# An antibody Fv against a PAAR domain-containing protein, mutation by mutation

The starting design is an antibody Fv that sits against a PAAR domain-containing protein from Enterobacterales, using both its heavy chain (HC) and light chain (LC). Nothing here is measured at the bench: structures and binding outcomes alike are computed.

Target sequence: MPVGHFLFQDDKTSCGGVITEGVSDHMHFGRLQACEDHSVTCGKHTGLFKIIGGLPDDFIHGRRIAGTLHSISTCPCRAEFVPSIYTDTYEFLPQQI

Starting design: VH: QVQLVQSGAEVKKPGSSVKVSCKASGGTLSKSYVSWVRQAPGQGLEWMGWIRPIYDFTNYAQKFQGRVIITADESSNTAYMELNSLKSEDTAVYYCAKPEYEAGDGYISYNVEKMIIWGQGTMVTVSS VL: DIVLTQTPLSLPVSLGDQASISCRSSQSLLTYRGYSSLHWYLQKPGQSPKLLIYKASNRYSGVPDRFSGSGSGTDFTLKISRVEAEDLGVYFCSQDEFLSGFTFGAGTKLELK

Predicted starting complex, target first:
Amino acid sequence: MPVGHFLFQDDKTSCGGVITEGVSDHMHFGRLQACEDHSVTCGKHTGLFKIIGGLPDDFIHGRRIAGTLHSISTCPCRAEFVPSIYTDTYEFLPQQI
Amino acid sequence: QVQLVQSGAEVKKPGSSVKVSCKASGGTLSKSYVSWVRQAPGQGLEWMGWIRPIYDFTNYAQKFQGRVIITADESSNTAYMELNSLKSEDTAVYYCAKPEYEAGDGYISYNVEKMIIWGQGTMVTVSS
Amino acid sequence: DIVLTQTPLSLPVSLGDQASISCRSSQSLLTYRGYSSLHWYLQKPGQSPKLLIYKASNRYSGVPDRFSGSGSGTDFTLKISRVEAEDLGVYFCSQDEFLSGFTFGAGTKLELK
């Protein structure tokens, strides 16, 4: 069963990039929570890229909350995210038959 | 309000390529997730991929990876699907589809990846 | 990838009958919020598909209340309490997973006996 992690400003990408943006009034452990369309850098390409995708029904100020199972970077690497807060998770619940 | 109008039917020979257009009116495609779906005669629906035009970012179904190219031209508010190396099995109606609302528009929860607004379909026939 | 298996593939009915269509997923579609990411579309003859039910049980805007969806996880059902002529066509179940893409069931043709 896949387990997802919420993402925050300063979390890394698999290509060495960094999430540079988060919601200023939504913090967890002093880190701003990241959402779809927030800015991210790439470890291999110059410029600023975006988080694409988010949890389908979880929003902060109209933007979907970013998560490792639902978000990637728009950089040419199509990088995945590396969470820094492992205790802040989400997962699908199995249904008994 | 938003309407998707596709290019006309095409007849193609095996080994060639086809490029189908999907023009939006009454709204912009820029922030949408625009999907392409096909349906062979008498068969079910197959999702081919989507594009988010504002980021020029695509996601393709594994079956079509390497054969399909989905693009968009923001200035003409048009998305395109190109399918290469055509075979007779590619004979189908090709649809574009998009969500009703855009991702990041206001405070409304919406089906940002759902296929709610559909084009009329484009028949592509591959025959010798 | 996720496989959606619809049964039956053809469902002959008389007008006024109750109809029931099944969709089974090869993997659980249950999300962390406790809902399932399973949707139903109707394609009427000569038309593009239209959304009927989203998240297993929610009717989309304008869909009559004779349509109802149920189920969770891997097993889902669409019911029509009293079939009308405008309900004839092909019903598809669908799942969406943003990074893995979308899949459809093979379809169930609802047709007159």

Binder residues carry HC or LC and are numbered sequentially along each chain; residues without a prefix belong to the target.

HC Tyr33, HC Trp50, HC Arg52, HC Phe57 and LC Phe98 gather around the target's Ile52, with HC Arg52 also forming salt bridges to Glu36 and Asp37. At a second acidic patch, LC Lys55 pairs with Asp57 and LC Arg33 with Asp58, while LC Tyr32 lies against Leu55, Asp58, Tyr90 and Glu91. Each round is judged against the reference, the best design so far, which is initially this one.

## Round 1

Predicted binding after HC Phe57 to Val and HC Tyr110 to Ala is sharply reduced. In the reference, HC Phe57 rests on Ile52, Ile72, Thr74 and Arg78, while HC Tyr110 only grazes Pro56 and Phe59. The variant cannot be placed reliably. Valine may be too small to cover the phenylalanine's patch, though either mutation could contribute.

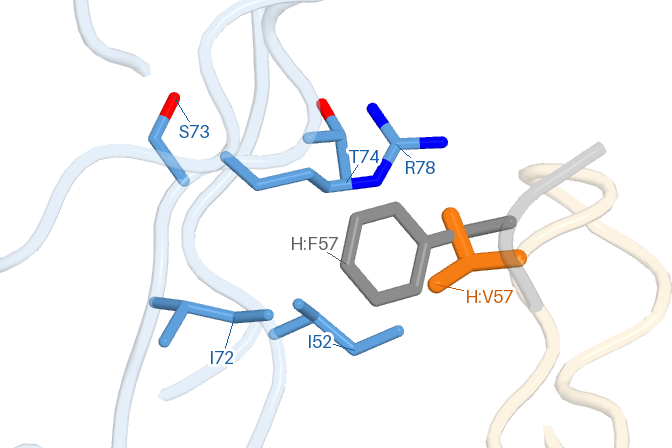
HC Phe57 to Val, with the old side chain gray, the new one orange, and target residues including Ile52, Ile72 and Arg78 blue. Throughout, dashed lines are the polar contacts of just the one model drawn; the discussion ignores those that don't recur across predictions.

## Round 2

With HC Tyr33 to Asp and LC Tyr32 to Arg, the binder's modelled hold is far weaker, and no dependable pose emerges. HC Tyr33 hydrogen-bonds to Glu36 and covers Ile52, so aspartate would plausibly bring repulsion while giving up nonpolar contact. LC Arg32 might pair with Asp58, but lacks the ring that lies against Leu55 and Tyr90.

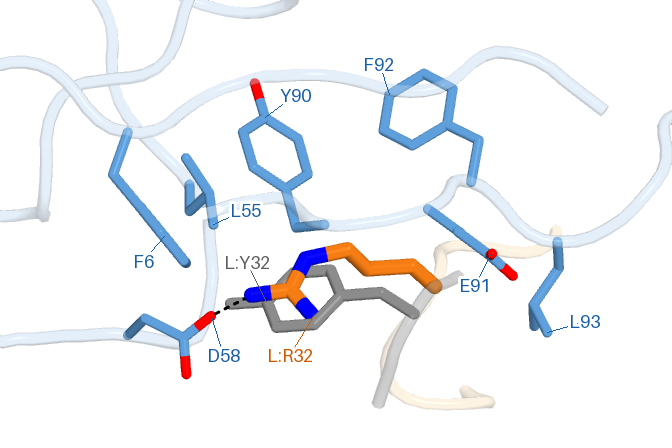
LC Tyr32 to Arg, beside target Leu55, Asp58, Tyr90 and Glu91.

## Round 3

Against the reference, HC Tyr55 to Asp with LC Leu30 to Trp likely loses heavily on predicted binding. HC Tyr55 hydrogen-bonds to Asp37 and leans on Lys50 and Thr74; LC Leu30 touches Leu93. The new arrangement is uncertain, but an acid facing Asp37 and crowding near Leu93 are both possible causes.

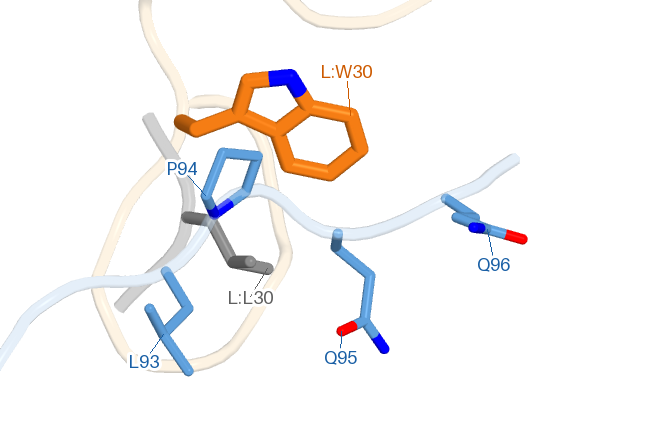
LC Leu30 to Trp, beside target Leu93 through Gln96.

## Round 4

After HC Arg52 to Tyr and LC Thr31 to Asn, computed binding drops steeply and the complex is poorly defined. Tyrosine cannot reproduce the arginine's salt bridges to Glu36 and Asp37, which seems the likelier cost, although LC Thr31's contact with Phe92 is also at stake.

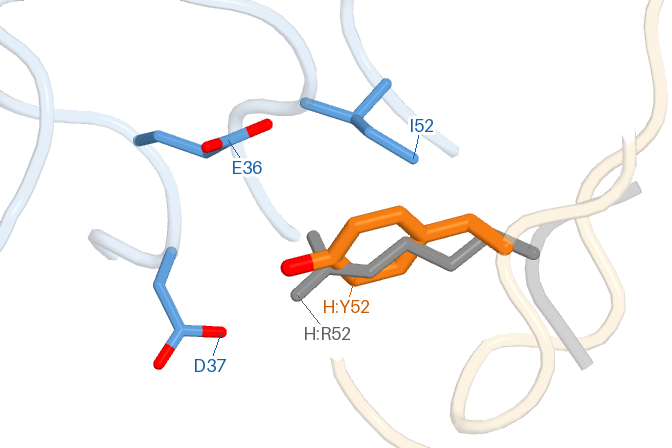
HC Arg52 to Tyr, with target Glu36, Asp37 and Ile52.

## Round 5

In the variant with HC Thr58 to Asn and LC Tyr35 to Val, the predicted hold is essentially unchanged, and neither mutation is kept. HC position 58 bonds to Arg78 through its backbone, which asparagine preserves. LC Val35 still touches Asp57 without the tyrosine's hydrogen bond, suggesting that this bond is dispensable here.

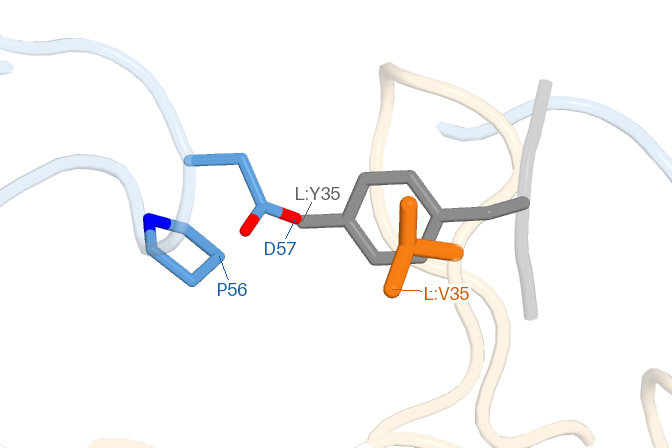
LC Tyr35 to Val, next to target Pro56 and Asp57.

## Round 6

HC Tyr33 to Trp with HC Ser109 to Tyr is expected to lose badly to the reference, and yields no trustworthy pose. HC Tyr33 fits against Glu36 and Ile52, while HC Ser109 just brushes Phe59. Both replacements add bulk, so crowding is conceivable at either site.

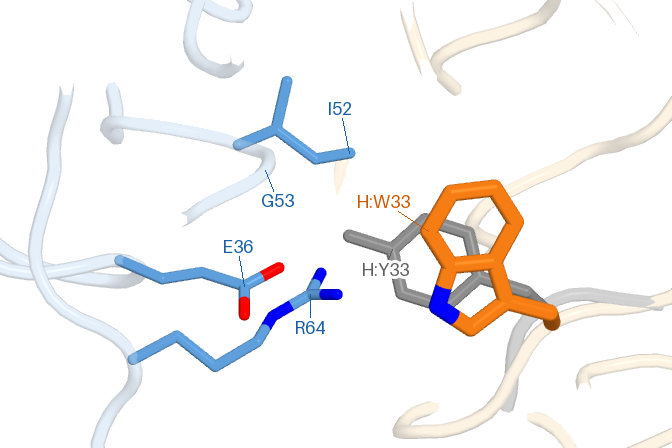
HC Tyr33 to Trp, overlaid on the earlier pose, with target Glu36, Ile52, Gly53 and Arg64.

## Round 7

Modelled binding after HC Ser109 to Leu and LC Tyr32 to Leu is greatly reduced, with no clear docking arrangement. Leucine cannot supply LC Tyr32's hydrogen bond to Asp58 or its flat face against Leu55 and Tyr90. That may explain the drop, but so might the larger HC side chain near Phe59.

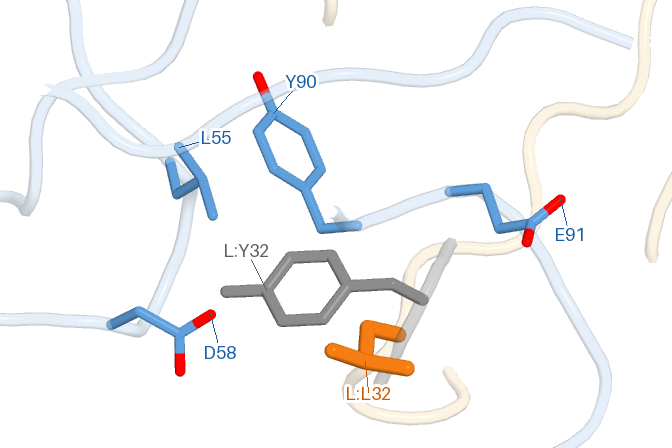
LC Tyr32 to Leu, among target Leu55, Asp58, Tyr90 and Glu91.

## Round 8

With HC Tyr55 to Lys and LC Tyr32 to Ala, the predicted hold is much weaker and the pose unresolved. Lysine could in principle pair with Asp37, HC Tyr55's hydrogen-bond partner, but alanine can hardly span the Leu55 and Tyr90 surface. Removing two interface rings together is probably too costly.

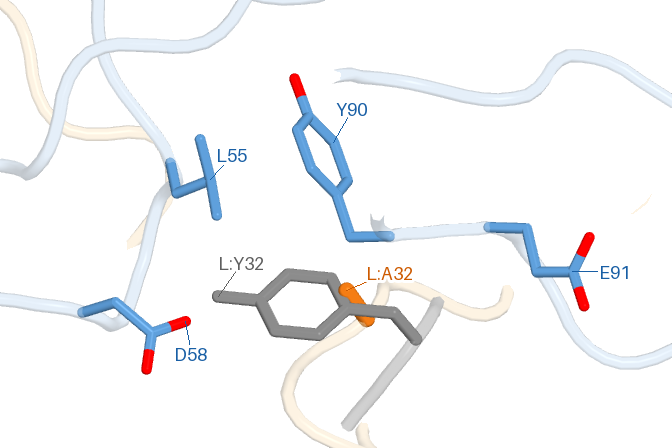
LC Tyr32 to Ala, overlaid on the earlier pose, with target Leu55, Asp58, Tyr90 and Glu91.

## Round 9

Against the reference, HC Phe57 to Leu with LC Arg33 to Pro likely loses by a wide margin in computed binding. No reliable complex is available to inspect. Proline forfeits the salt bridge to Asp58 and may distort its loop, while leucine offers less surface to Ile52 and Ile72.

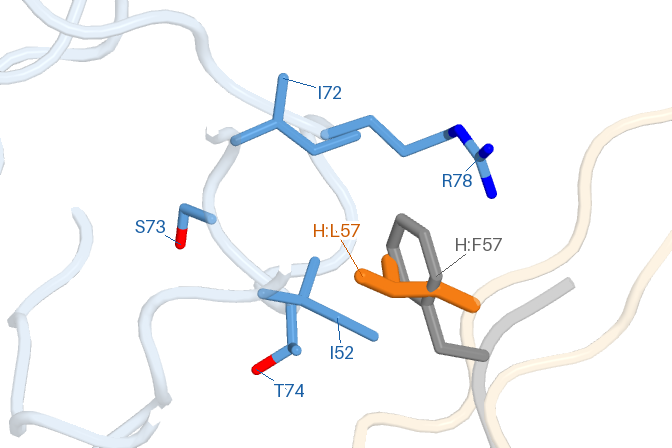
HC Phe57 to Leu, overlaid on the earlier pose, with target Ile52, Ile72, Thr74 and Arg78.

## Round 10

Predicted binding after HC Lys114 to Glu and LC Glu97 to Leu is about the same, so the reference stands. Neither original residue touches the target steadily, nor does HC Glu114. LC Leu97 reaches Phe92, HC Val112 meets Phe59, and HC Tyr33 gains a bond to the Gly53 backbone. However, LC Tyr32 and LC Tyr35 lose their hydrogen bonds to Asp58 and Asp57, so gains and losses may cancel.

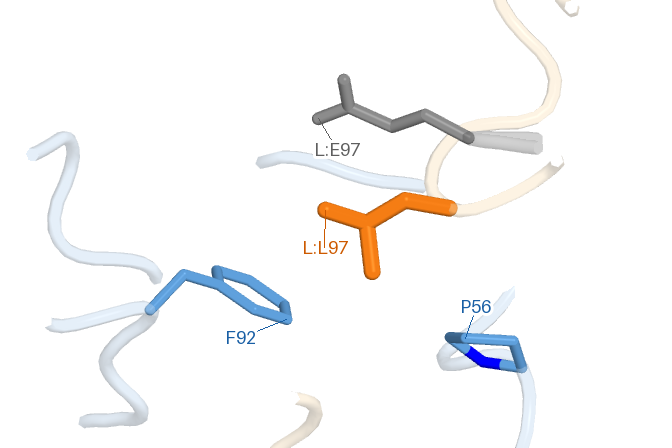
LC Glu97 to Leu, with the old binder overlaid on the new pose, near target Pro56 and Phe92.

## Round 11

In the variant with HC Asn59 to Glu and LC Lys55 to Asp, the modelled hold is weaker. HC Glu59 turns a glancing contact with Arg78 into a salt bridge. LC Asp55, though, replaces a salt bridge to Asp57 with like charges at close range, and LC Tyr35 loses its bond there. The penalty at Asp57 appears to outweigh the gain, and the starting design remains the reference.

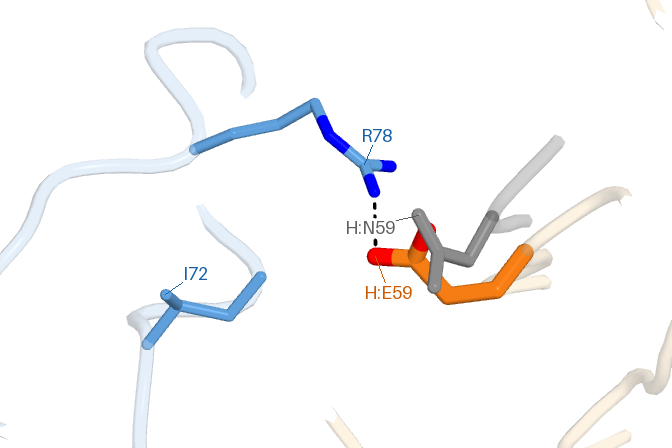
HC Asn59 to Glu, beside target Ile72 and Arg78.

## Round 12

Against the reference, HC Tyr55 to Trp with HC Ala103 to Val likely wins on predicted binding, and both mutations are carried forward. Tryptophan keeps the hydrogen bond to Asp37 and the contact with Lys50, trading packing against Thr74 for packing against Asp37. A broader ring that still donates a hydrogen bond seems to suit this spot. HC Val103 skims Glu36, as the alanine does, and also Arg64, while LC Tyr32 gains contact with His70. Neither mutation can be credited alone.

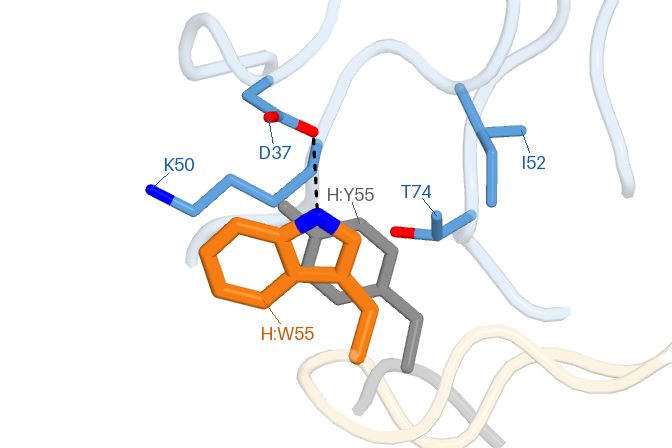
HC Tyr55 to Trp, with target Asp37, Lys50, Ile52 and Thr74.

## Round 13

After HC Phe57 to Leu and LC Leu99 to Gln, expected binding falls sharply, leaving no convincing pose. Both original side chains touch Ile72, and LC Leu99 also meets His70, so the pair probably thins a shared nonpolar contact. HC Leu57 also features in round 9's loss, but neither round isolates it.

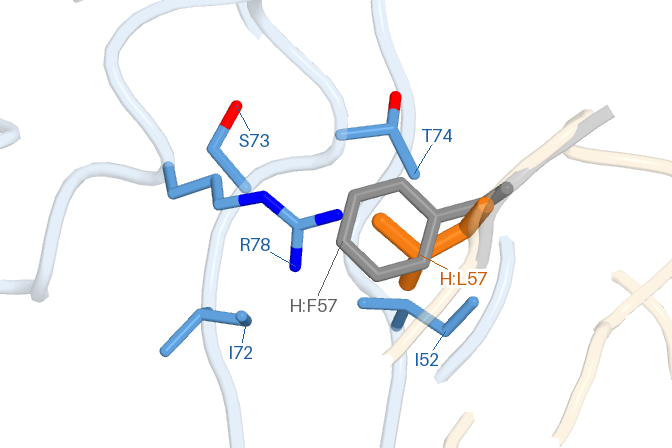
HC Phe57 to Leu, superposed on the earlier pose, near target Ile52, Ile72, Thr74 and Arg78.

## Round 14

With HC Thr58 to Val and HC Tyr110 to Lys, the predicted hold is stronger, and this becomes the reference. HC Val58 retains the backbone bond to Arg78. Where HC Tyr110 scarcely reaches Asp57, lysine lies along Gln96 and hydrogen-bonds to its backbone.

The pose also shifts: HC Tyr33 bonds to the Gly53 backbone, HC Arg52 presses on Glu36 and HC Val103 meets Phe59, while HC Ile108 leaves Phe59 and HC Glu113 loses its salt bridge to Arg64. The benefit may come from lysine's long reach to the target's tail, or from this wider resettling.

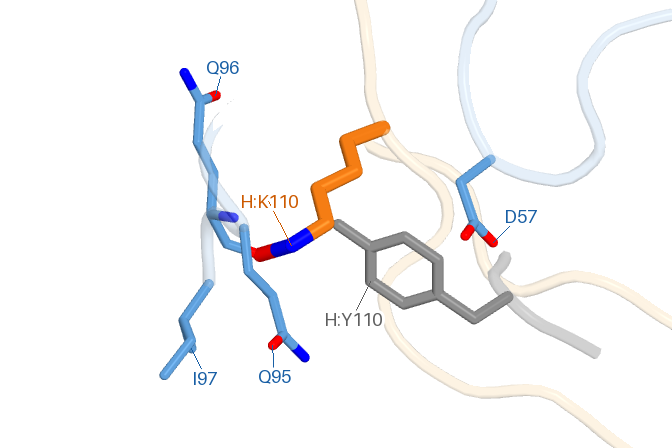
HC Tyr110 to Lys, with the old binder overlaid on the new pose, and target Asp57 and Gln95 through Ile97.

## Round 15

HC Tyr101 to Val with HC Asn111 to Asp is predicted to lose heavily to the new reference. There, HC Asn111 holds Asp57 through backbone and side-chain hydrogen bonds, while HC Tyr101 brushes Pro56 and Arg64. Neither replacement keeps steady contact, the binder moves, and HC Tyr107 loses its bonds to His26 and the Asp25 backbone. Repulsion between HC Asp111 and Asp57 is a plausible trigger.

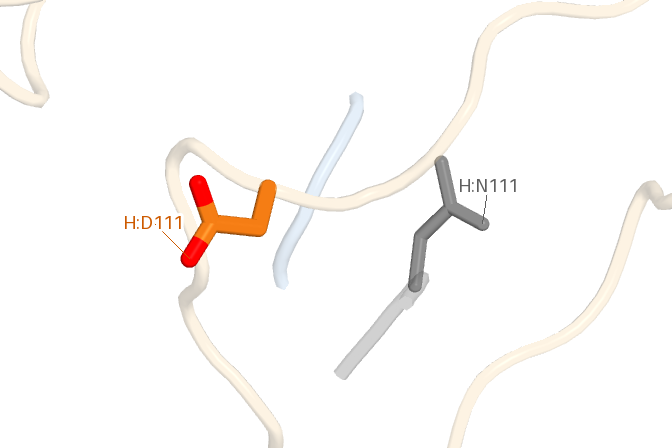
HC Asn111 to Asp, with the old binder overlaid on the new pose and no target residue close enough to draw.

## Round 16

Computed binding after HC Trp55 to Tyr and HC Tyr107 to Arg is greatly reduced. The restored HC Tyr55 keeps Asp37 and Lys50 and regains Thr74. HC Tyr107 nestles among Asp25, His26, Ile60 and His61, hydrogen-bonding to all but the isoleucine, whereas arginine merely grazes Phe59 and His61 in a shifted pose. Losing that network looks like the main cost, though the reversion may contribute.

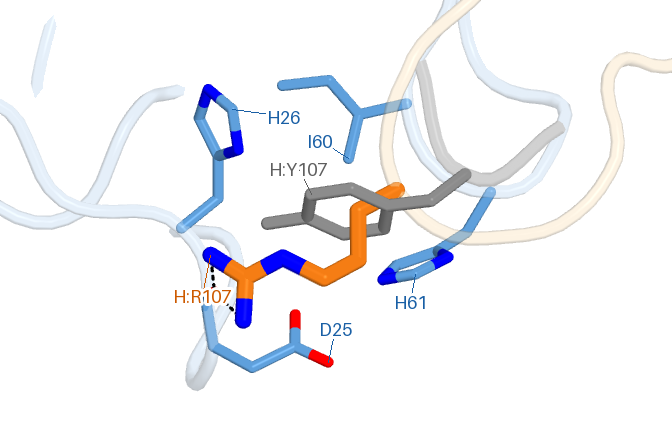
HC Tyr107 to Arg, with target Asp25, His26, Ile60 and His61.

## Round 17

In the variant with LC Tyr32 to Leu and LC Phe98 to Tyr, the modelled hold is far weaker. In the reference, LC Tyr32 contacts Leu55, Pro56, His70 and Tyr90, and bonds to Asp58 and the backbones of Asp57, Phe92 and Leu93. Leucine manages only packing against Tyr90 and Glu91, and neighbouring LC Arg33 loses contacts at Leu93 and Pro94. LC Tyr98 bonds to Arg64 but leaves Ile52 and Gly53, so both mutations may hurt.

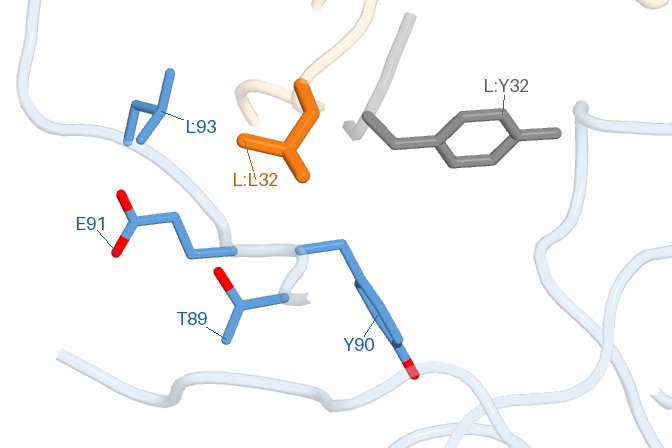
LC Tyr32 to Leu, with the old binder overlaid on the new pose, near target Thr89, Tyr90, Glu91 and Leu93.

## Round 18

Against the reference, HC Arg52 to Gln with LC Tyr35 to Phe likely loses badly on predicted binding, and its placement is uncertain. Glutamine lacks the charge for Glu36 and Asp37, and phenylalanine lacks the hydroxyl for Asp57. Since round 5 tolerates losing that hydroxyl, albeit in an earlier design, suspicion falls mainly on removing the arginine.

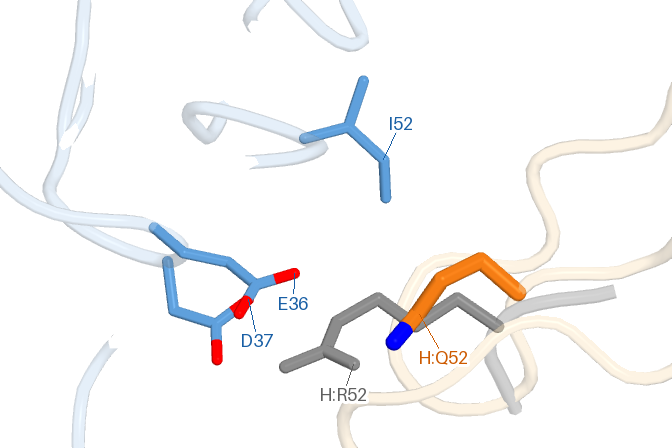
HC Arg52 to Gln, overlaid on the earlier pose, with target Glu36, Asp37 and Ile52.

## The final design and what the target wants

The best design is that of round 14, combining HC Tyr55 to Trp, HC Thr58 to Val, HC Ala103 to Val and HC Tyr110 to Lys. Its interface is confidently modelled, and its predicted binding is far better than the starting design's.

Final design: VH: QVQLVQSGAEVKKPGSSVKVSCKASGGTLSKSYVSWVRQAPGQGLEWMGWIRPIWDFVNYAQKFQGRVIITADESSNTAYMELNSLKSEDTAVYYCAKPEYEVGDGYISKNVEKMIIWGQGTMVTVSS VL: DIVLTQTPLSLPVSLGDQASISCRSSQSLLTYRGYSSLHWYLQKPGQSPKLLIYKASNRYSGVPDRFSGSGSGTDFTLKISRVEAEDLGVYFCSQDEFLSGFTFGAGTKLELK

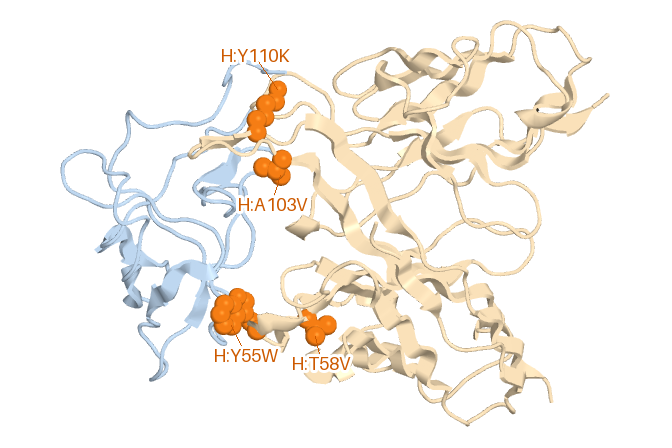
The whole final complex, with the target pale blue, the binder pale orange, and side chains that differ from the start as orange spheres.

The predictions favor aromatic cover around Ile52, supplied by HC Tyr33, HC Trp50, HC Phe57 and LC Phe98, with nonpolar LC Leu99 at Ile72. They favor positive charges and hydrogen-bond donors at the acidic patches: HC Arg52 and HC Trp55 at the Glu36 and Asp37 patch, and LC Lys55, LC Arg33 and HC Asn111 at Asp57 and Asp58. Tyrosines that both pack and hydrogen-bond appear to anchor the interface at LC position 32 and HC position 107.

There is more freedom at HC position 58, which binds through its backbone, and at HC position 110, where lysine reaches the target's tail. Because the mutations come in pairs, these individual preferences remain inferences. Taken together, the predictions argue against placing acids opposite the target's acids, neutralizing HC Arg52, or trading the anchoring rings for smaller or charged side chains.